# Fitting a minibinder to an archaeal methyltransferase

How can a small protein grip a surface where hydrophobic side chains lie among charged groups and exposed backbone? Covering the greasy parts releases water, but any polar group buried with them needs a new partner. This is the problem posed by a site on the archaeal fibrillarin-like rRNA/tRNA 2'-O-methyltransferase.

Target sequence: MADVRFLTDRVKLEGRRAFTFSIWGDVPVYGERYYETEGGTWREWNPSRSKLAAYLLKGGTIFPFAERNSVLYLGVAQGTTASHISDICVGGQIYGVEISPEAIRKFTALSTVRRNLYPILADAARPESYADLLPPKVEIIYQDIAQKNQVDILLKNSSLFLKKDGLAYLMLKARSVDVTAPADRIYSKVRRRLLDVFEILDERSLKPYSIGHRAFVLRRL

Starting minibinder, 66 residues: SRLYAMYSALKEVYPVHFGRFRRFYRAGDYDEAMVMLRSLARIAEKGAELIVAIEEEERRTGVKLR

A model of the two together, with the target as the first chain:
């Protein structure tokens, strides 16, 4: 019998597979496998399509997403990972910032069913431009932006919007920060910048699910 | 065009925020309703800026952006 471990009422791990429990219907978001039960649907959380799932399946134990949390999601794209967070934070709000009008249109369509998703068409590098669209502070920032300035983006958004002792996830793509420098040097520079504002709670390579990515889980000081 | 794609996306975002404003207001969740109302104002301002930019580009190039 495969061991099943529940991280919350709405998140379970079975061997190398992760699942979230959805109340939003039985239509898959990105073609994921699912099965129905009384009251909802367990959706497979694919670590090849979601870096947060990859983090969990790599042994990550920091998982602060609670039912009523507010989340600022930077680089939400079409909403693959956000759809799983929306299963978990059912009484909270997920504010998805995305600069691509093509991607945000798909995320917006998703939000018509998943009512805790809030689309924001904006440049995450200019957080002042969407400050009025958010509550004053959020409990969690989740960032998945593969840009050279991704650390600057996180620092700016965290200063404006993250609660003291709030958590941030940085899904860092080293090659986007610097095309040629050794990854170890990039990580060292990134850690030094992060430690000015954050405590680093966990750090994990996302290989083999997302090669060249490292997850940083941070607490705002 | 990029300008038109951005304008088109905002047109789709606006009704989502409006619907949530109505639901919060009717539920008596006035703090959340106010956040939604401010977001509508901000989206409308951005839309107006994009319309001005589209008009200027069409005048400059003679090409309709649609």

All structures and binding outcomes here are computed, not measured. Every mutation is in the binder, and each mutant is compared with the parent sequence, the best design so far.

## 1. Arg42 to Met

Does Arg42 to Met make a better or a worse binder?

Result: A worse binder is predicted.

In the parent, Arg42 on helix 2 hydrogen-bonds to the target's Ser129 backbone, forms a salt bridge with its Asp132 and rests against its Leu133. The mutant cannot be placed reliably, but losing the polar interactions is a plausible cost.

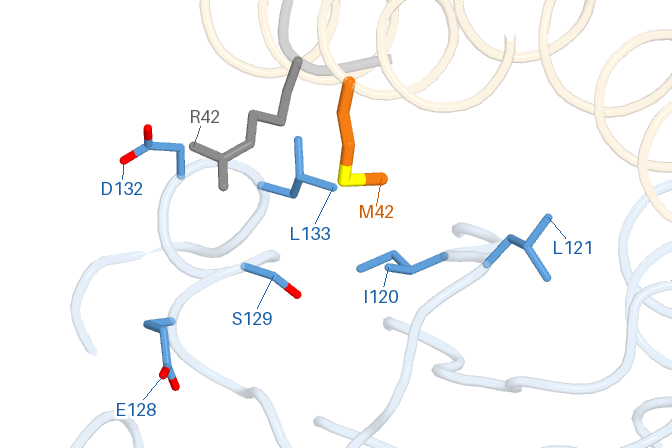
Arg42 to Met, with the old side chain gray, the new one orange, and target residues including Ser129, Asp132 and Leu133 blue. In every panel, a dashed line is a polar contact in that particular model; the text goes by what most predictions agree on, which may be fewer bonds.

## 2. Val16 to Arg

Might Val16 to Arg weaken binding?

Result: Yes, predicted binding is far weaker.

Val16, on helix 1, only grazes the target's Thr108, Ser111, Thr112 and Pro119. No trustworthy arrangement emerges for the mutant. A long, charged side chain may not fit here.

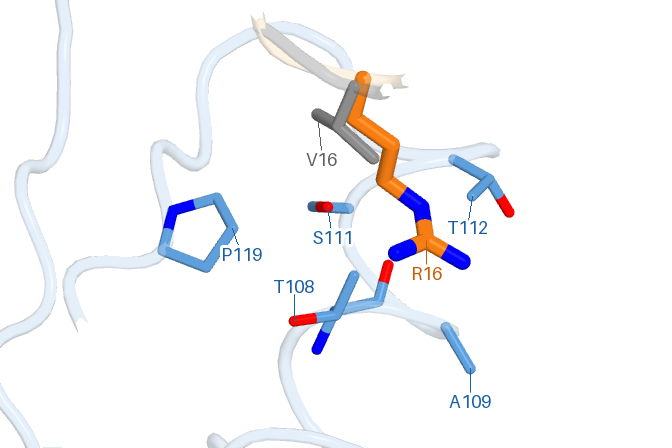
Val16 to Arg, overlaid on the parent's pose near target Thr108, Ser111, Thr112 and Pro119.

## 3. Glu12 to Lys

What is the verdict on Glu12 to Lys?

Result: Strongly detrimental to predicted binding.

Glu12 on helix 1 lies against the target's Arg105 and forms a salt bridge with it. The mutant's position is uncertain, but reversing the charge probably turns attraction into repulsion.

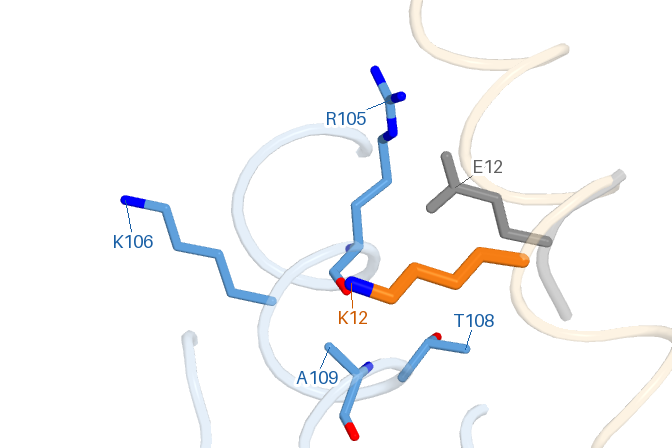
Glu12 to Lys, overlaid on the parent's pose near target Arg105 and Lys106.

## 4. Arg2 to Ala

Is the Arg2 to Ala mutant expected to bind worse?

Result: Yes, it is predicted to be worse.

Arg2, at the start of helix 1, merely brushes the target's Ile99, Pro101 and Glu102. These light contacts do not explain the loss, and the mutant has no dependable model.

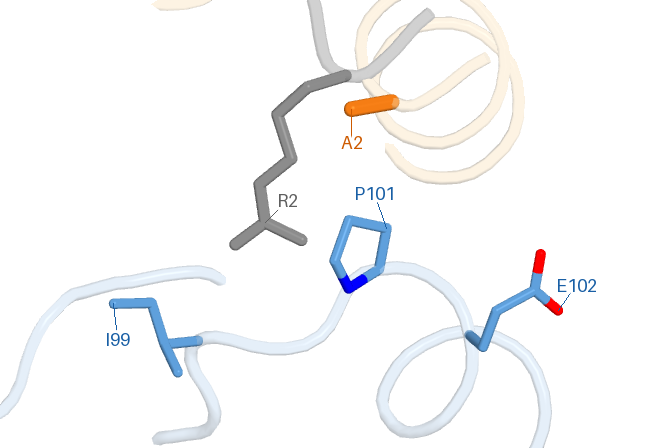
Arg2 to Ala beside target Ile99, Pro101 and Glu102.

## 5. Arg2 to Ile and Val13 to Trp

Do Arg2 to Ile and Val13 to Trp together make a better or a worse binder?

Result: A far worse binder is predicted.

Val13 on helix 1 nestles against the target's Thr108 and Pro119, where tryptophan may be too bulky. The mutant's placement is unresolved, and losing Arg2 could also contribute.

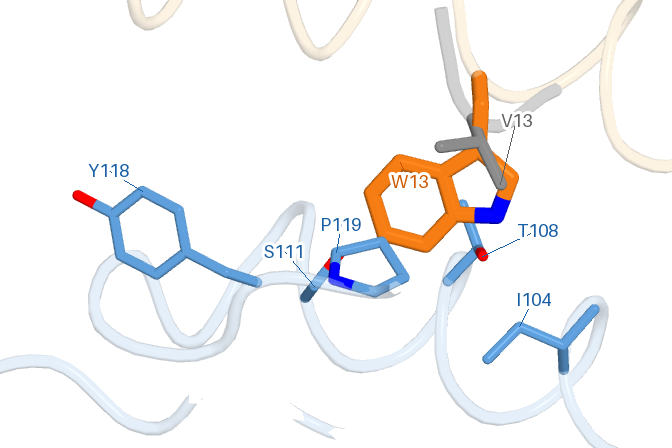
Val13 to Trp, overlaid on the parent's pose near target Thr108 and Pro119.

## 6. Leu10 to Asn

Would you expect Leu10 to Asn to weaken binding?

Result: Not weaker; predicted binding is stronger, in fact.

Leu10 on helix 1 presses against the target's Leu121. Asparagine hardly reaches that residue, and the binder's Met6 settles against it instead. The smaller side chain may let the helix seat more comfortably. Asn10 is carried forward.

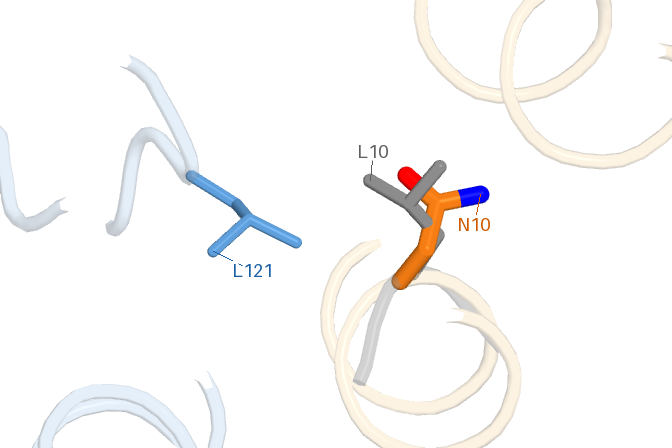
Leu10 to Asn beside target Leu121.

## 7. Ala5 to Phe and His17 to Leu

What is the verdict on Ala5 to Phe with His17 to Leu?

Result: Detrimental, by prediction.

On helix 1, Ala5 sits against the target's Pro101, while phenylalanine only skims it and neighbouring Glu102. His17 hydrogen-bonds to the target's Pro119 backbone, which leucine's side chain cannot do. The binder's Met6, Val16 and Ser39 also lose their packing. Either mutation could be responsible.

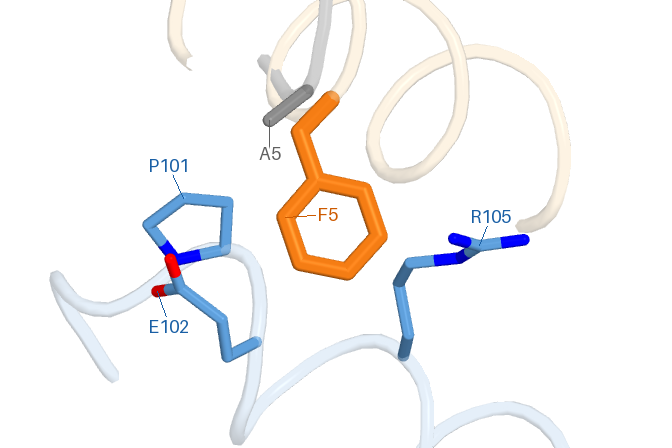
Ala5 to Phe beside target Pro101, Glu102 and Arg105.

## 8. Lys46 to Met

Is the Lys46 to Met mutant expected to bind worse?

Result: No, it is predicted to bind far better.

Lys46 on helix 2 hydrogen-bonds to the target's Leu121 backbone, whereas methionine lies against the target's Tyr130. Binder Met6 loses its packing with target Leu121, and binder Arg42 its salt bridge. Hydrophobic contact, without the cost of stripping water from lysine, may outweigh these losses. Met46 joins the parent sequence.

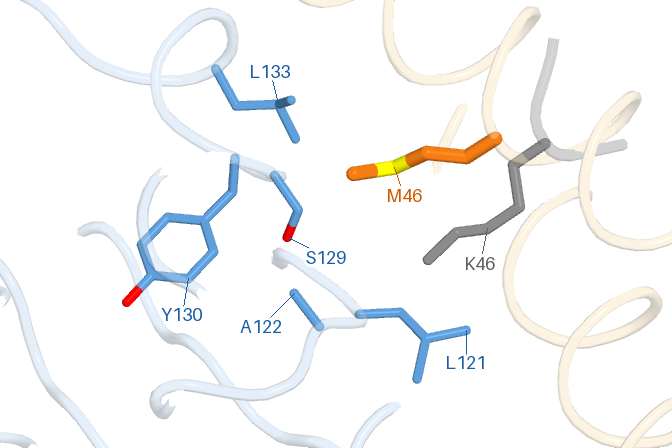
Lys46 to Met beside target Leu121, Tyr130 and Leu133.

## 9. Val16 to Gln

Does Val16 to Gln give a better or a worse binder?

Result: A far worse binder is predicted.

In the current parent, Val16 rests on the target's Pro119. Glutamine meets the target's Thr112 instead, and binder Met46 loses its packing with target Tyr130. Like the arginine mutant, this suggests that long, polar side chains suit the position poorly.

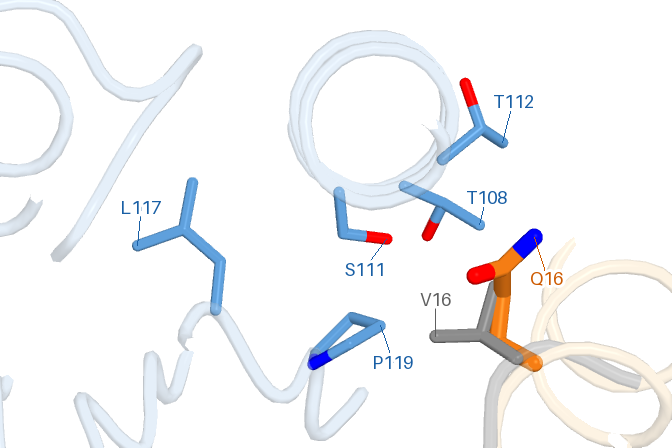
Val16 to Gln beside target Thr112 and Pro119.

## 10. Arg42 to Leu

Might Arg42 to Leu make a weaker binder?

Result: Yes, much weaker in the prediction.

Even without its salt bridge, Arg42 bonds to the target's Ser129 backbone and lies along its Asp132 and Leu133. The mutant cannot be positioned with confidence. Leucine, like methionine, has no side-chain hydrogen-bond donor, which may explain both outcomes.

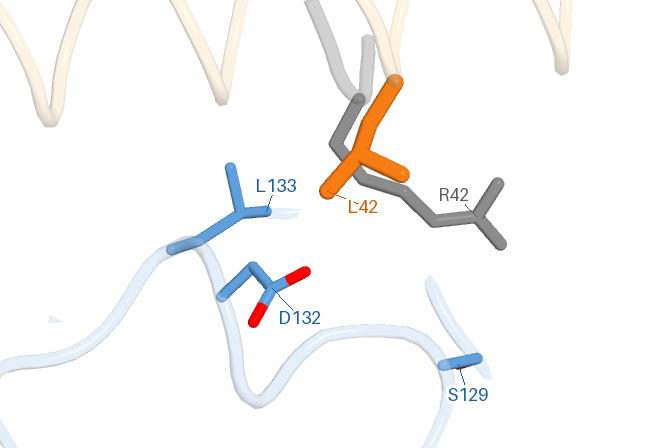
Arg42 to Leu beside target Ser129, Asp132 and Leu133.

## 11. His17 to Tyr and Phe18 to Tyr

What is the verdict on His17 to Tyr with Phe18 to Tyr?

Result: Beneficial to predicted binding.

Like histidine, Tyr17 contacts the target's Tyr118 and Pro119 and bonds to the latter's backbone. Binder residue 18 makes no lasting target contact in either form, while Val16 and Ser39 lose packing. The larger ring at 17 may fit better, but neither mutation is tested alone. Both are carried forward.

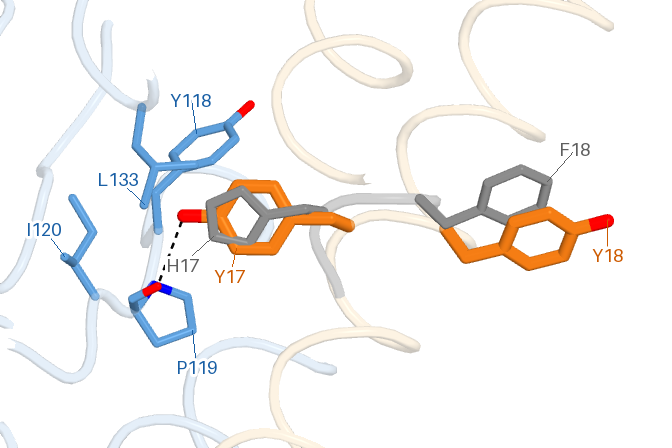
His17 to Tyr and Phe18 to Tyr, with target Tyr118, Pro119 and Ile120.

## 12. Tyr17 to Phe and Phe24 to Gly

Is the mutant combining Tyr17 to Phe and Phe24 to Gly expected to bind worse?

Result: Yes, worse binding is predicted.

Phe17 keeps the ring contacts but loses the hydrogen bond to the target's Pro119. Gly24 gives up a faint contact with the target's Tyr118 and may loosen helix 1. The two effects cannot be separated.

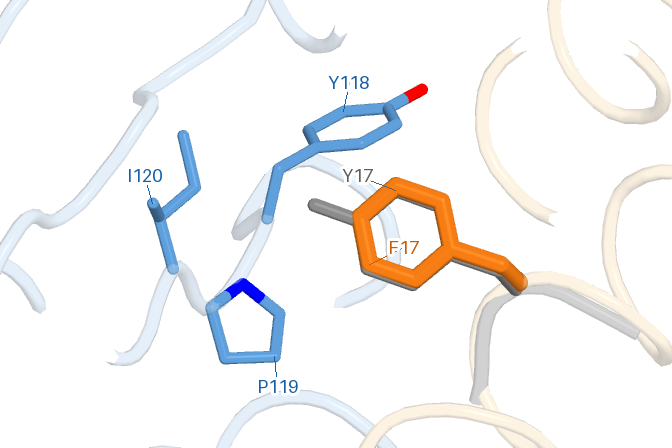
Tyr17 to Phe beside target Tyr118, Pro119 and Ile120.

## 13. Ser39 to Phe

Does Ser39 to Phe make a better or a worse binder?

Result: Neither; predicted binding stays comparable.

Ser39 on helix 2 scarcely meets the target, whereas phenylalanine reaches its Tyr95, Tyr118, Ile120 and Leu133. Elsewhere in the binder, Arg38 and Arg42 gain hydrogen bonds to target backbone and Met6 gains packing, but Arg20, Arg42 and Ile43 lose some packing. These changes may cancel out. Ser39 stays.

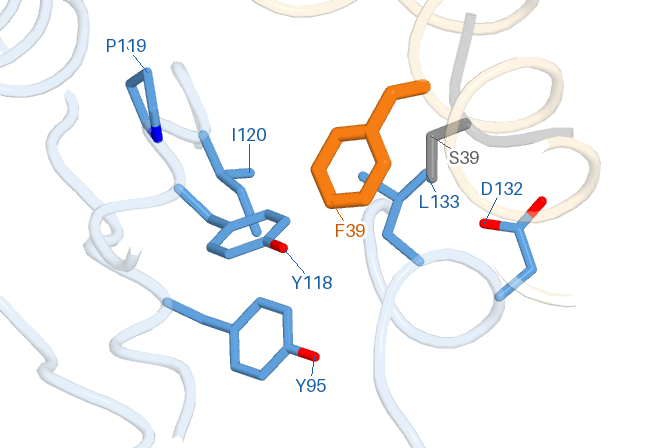
Ser39 to Phe beside target Tyr95, Tyr118, Ile120 and Leu133.

## 14. Ala9 to Glu

Would you expect Ala9 to Glu to weaken binding?

Result: Yes, computed binding is far weaker.

Ala9 on helix 1 tucks against the target's Pro101 and Arg105. The mutant yields no reliable complex. Despite the nearby positive charge, there is probably too little room for glutamate.

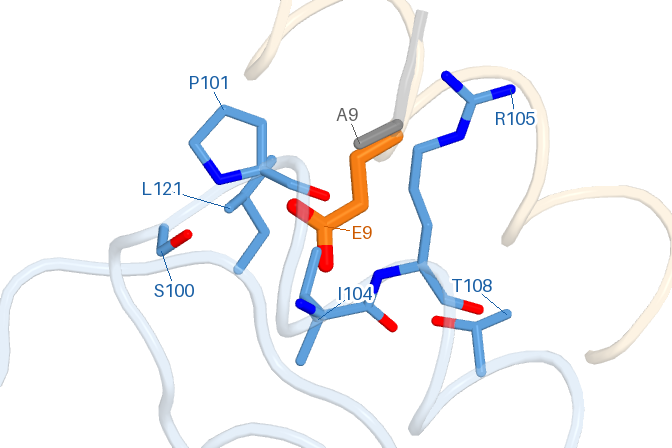
Ala9 to Glu, overlaid on the parent's pose near target Pro101, Ile104 and Arg105.

## 15. Ala5 to Ile

What is the verdict on Ala5 to Ile?

Result: Neutral, by prediction.

Isoleucine rests on the target's Pro101 as alanine does, suggesting some room to spare. A new salt bridge between binder Arg2 and target Glu102 brings no clear advantage, so Ala5 stays.

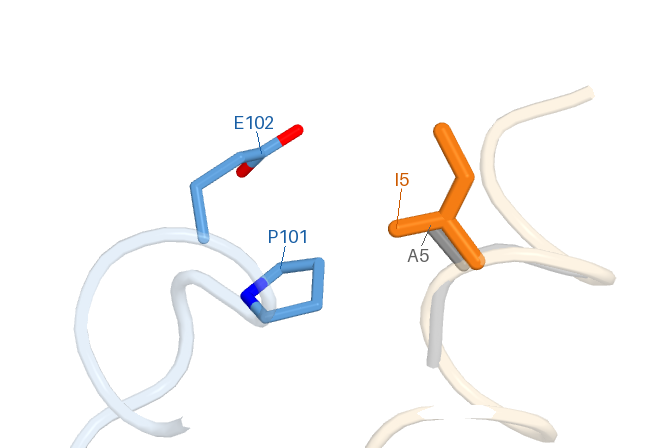
Ala5 to Ile beside target Pro101 and Glu102.

## What this target wants

The best design is mutant 11, carrying Leu10 to Asn, His17 to Tyr, Phe18 to Tyr and Lys46 to Met. It is predicted to bind far better than the start, with a confidently modelled interface.

Final sequence: SRLYAMYSANKEVYPVYYGRFRRFYRAGDYDEAMVMLRSLARIAEMGAELIVAIEEEERRTGVKLR

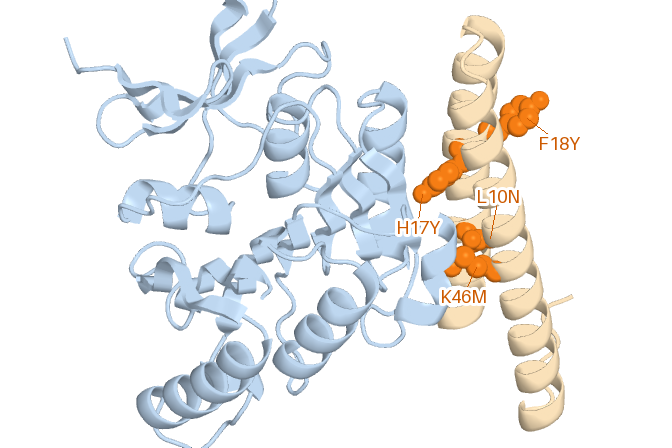
The final complex, with the target pale blue, the binder pale orange and side chains that differ from the start as orange spheres.

On binder helix 1, the predictions favor a small residue at 9, asparagine over leucine at 10, glutamate at 12 facing target Arg105, and compact hydrophobic residues at 16 and probably 13. Position 17 appears to prefer a ring that can hydrogen-bond to the target's Pro119 backbone, though that evidence comes from paired mutations. Arg2 is worth keeping. Binder Arg20, never varied, bonds to the backbone of target Ser111, Arg115 and Leu117.

On helix 2, they favor arginine at 42, reaching the target's Ser129 backbone, and methionine at 46, which in the final model joins binder Ile43 against target Leu133.

They disfavor a positive charge at 12, long polar side chains at 9 or 16, and hydrophobic replacements at 42. Extra bulk at 5 or 39 brings no predicted gain, even when it adds contacts.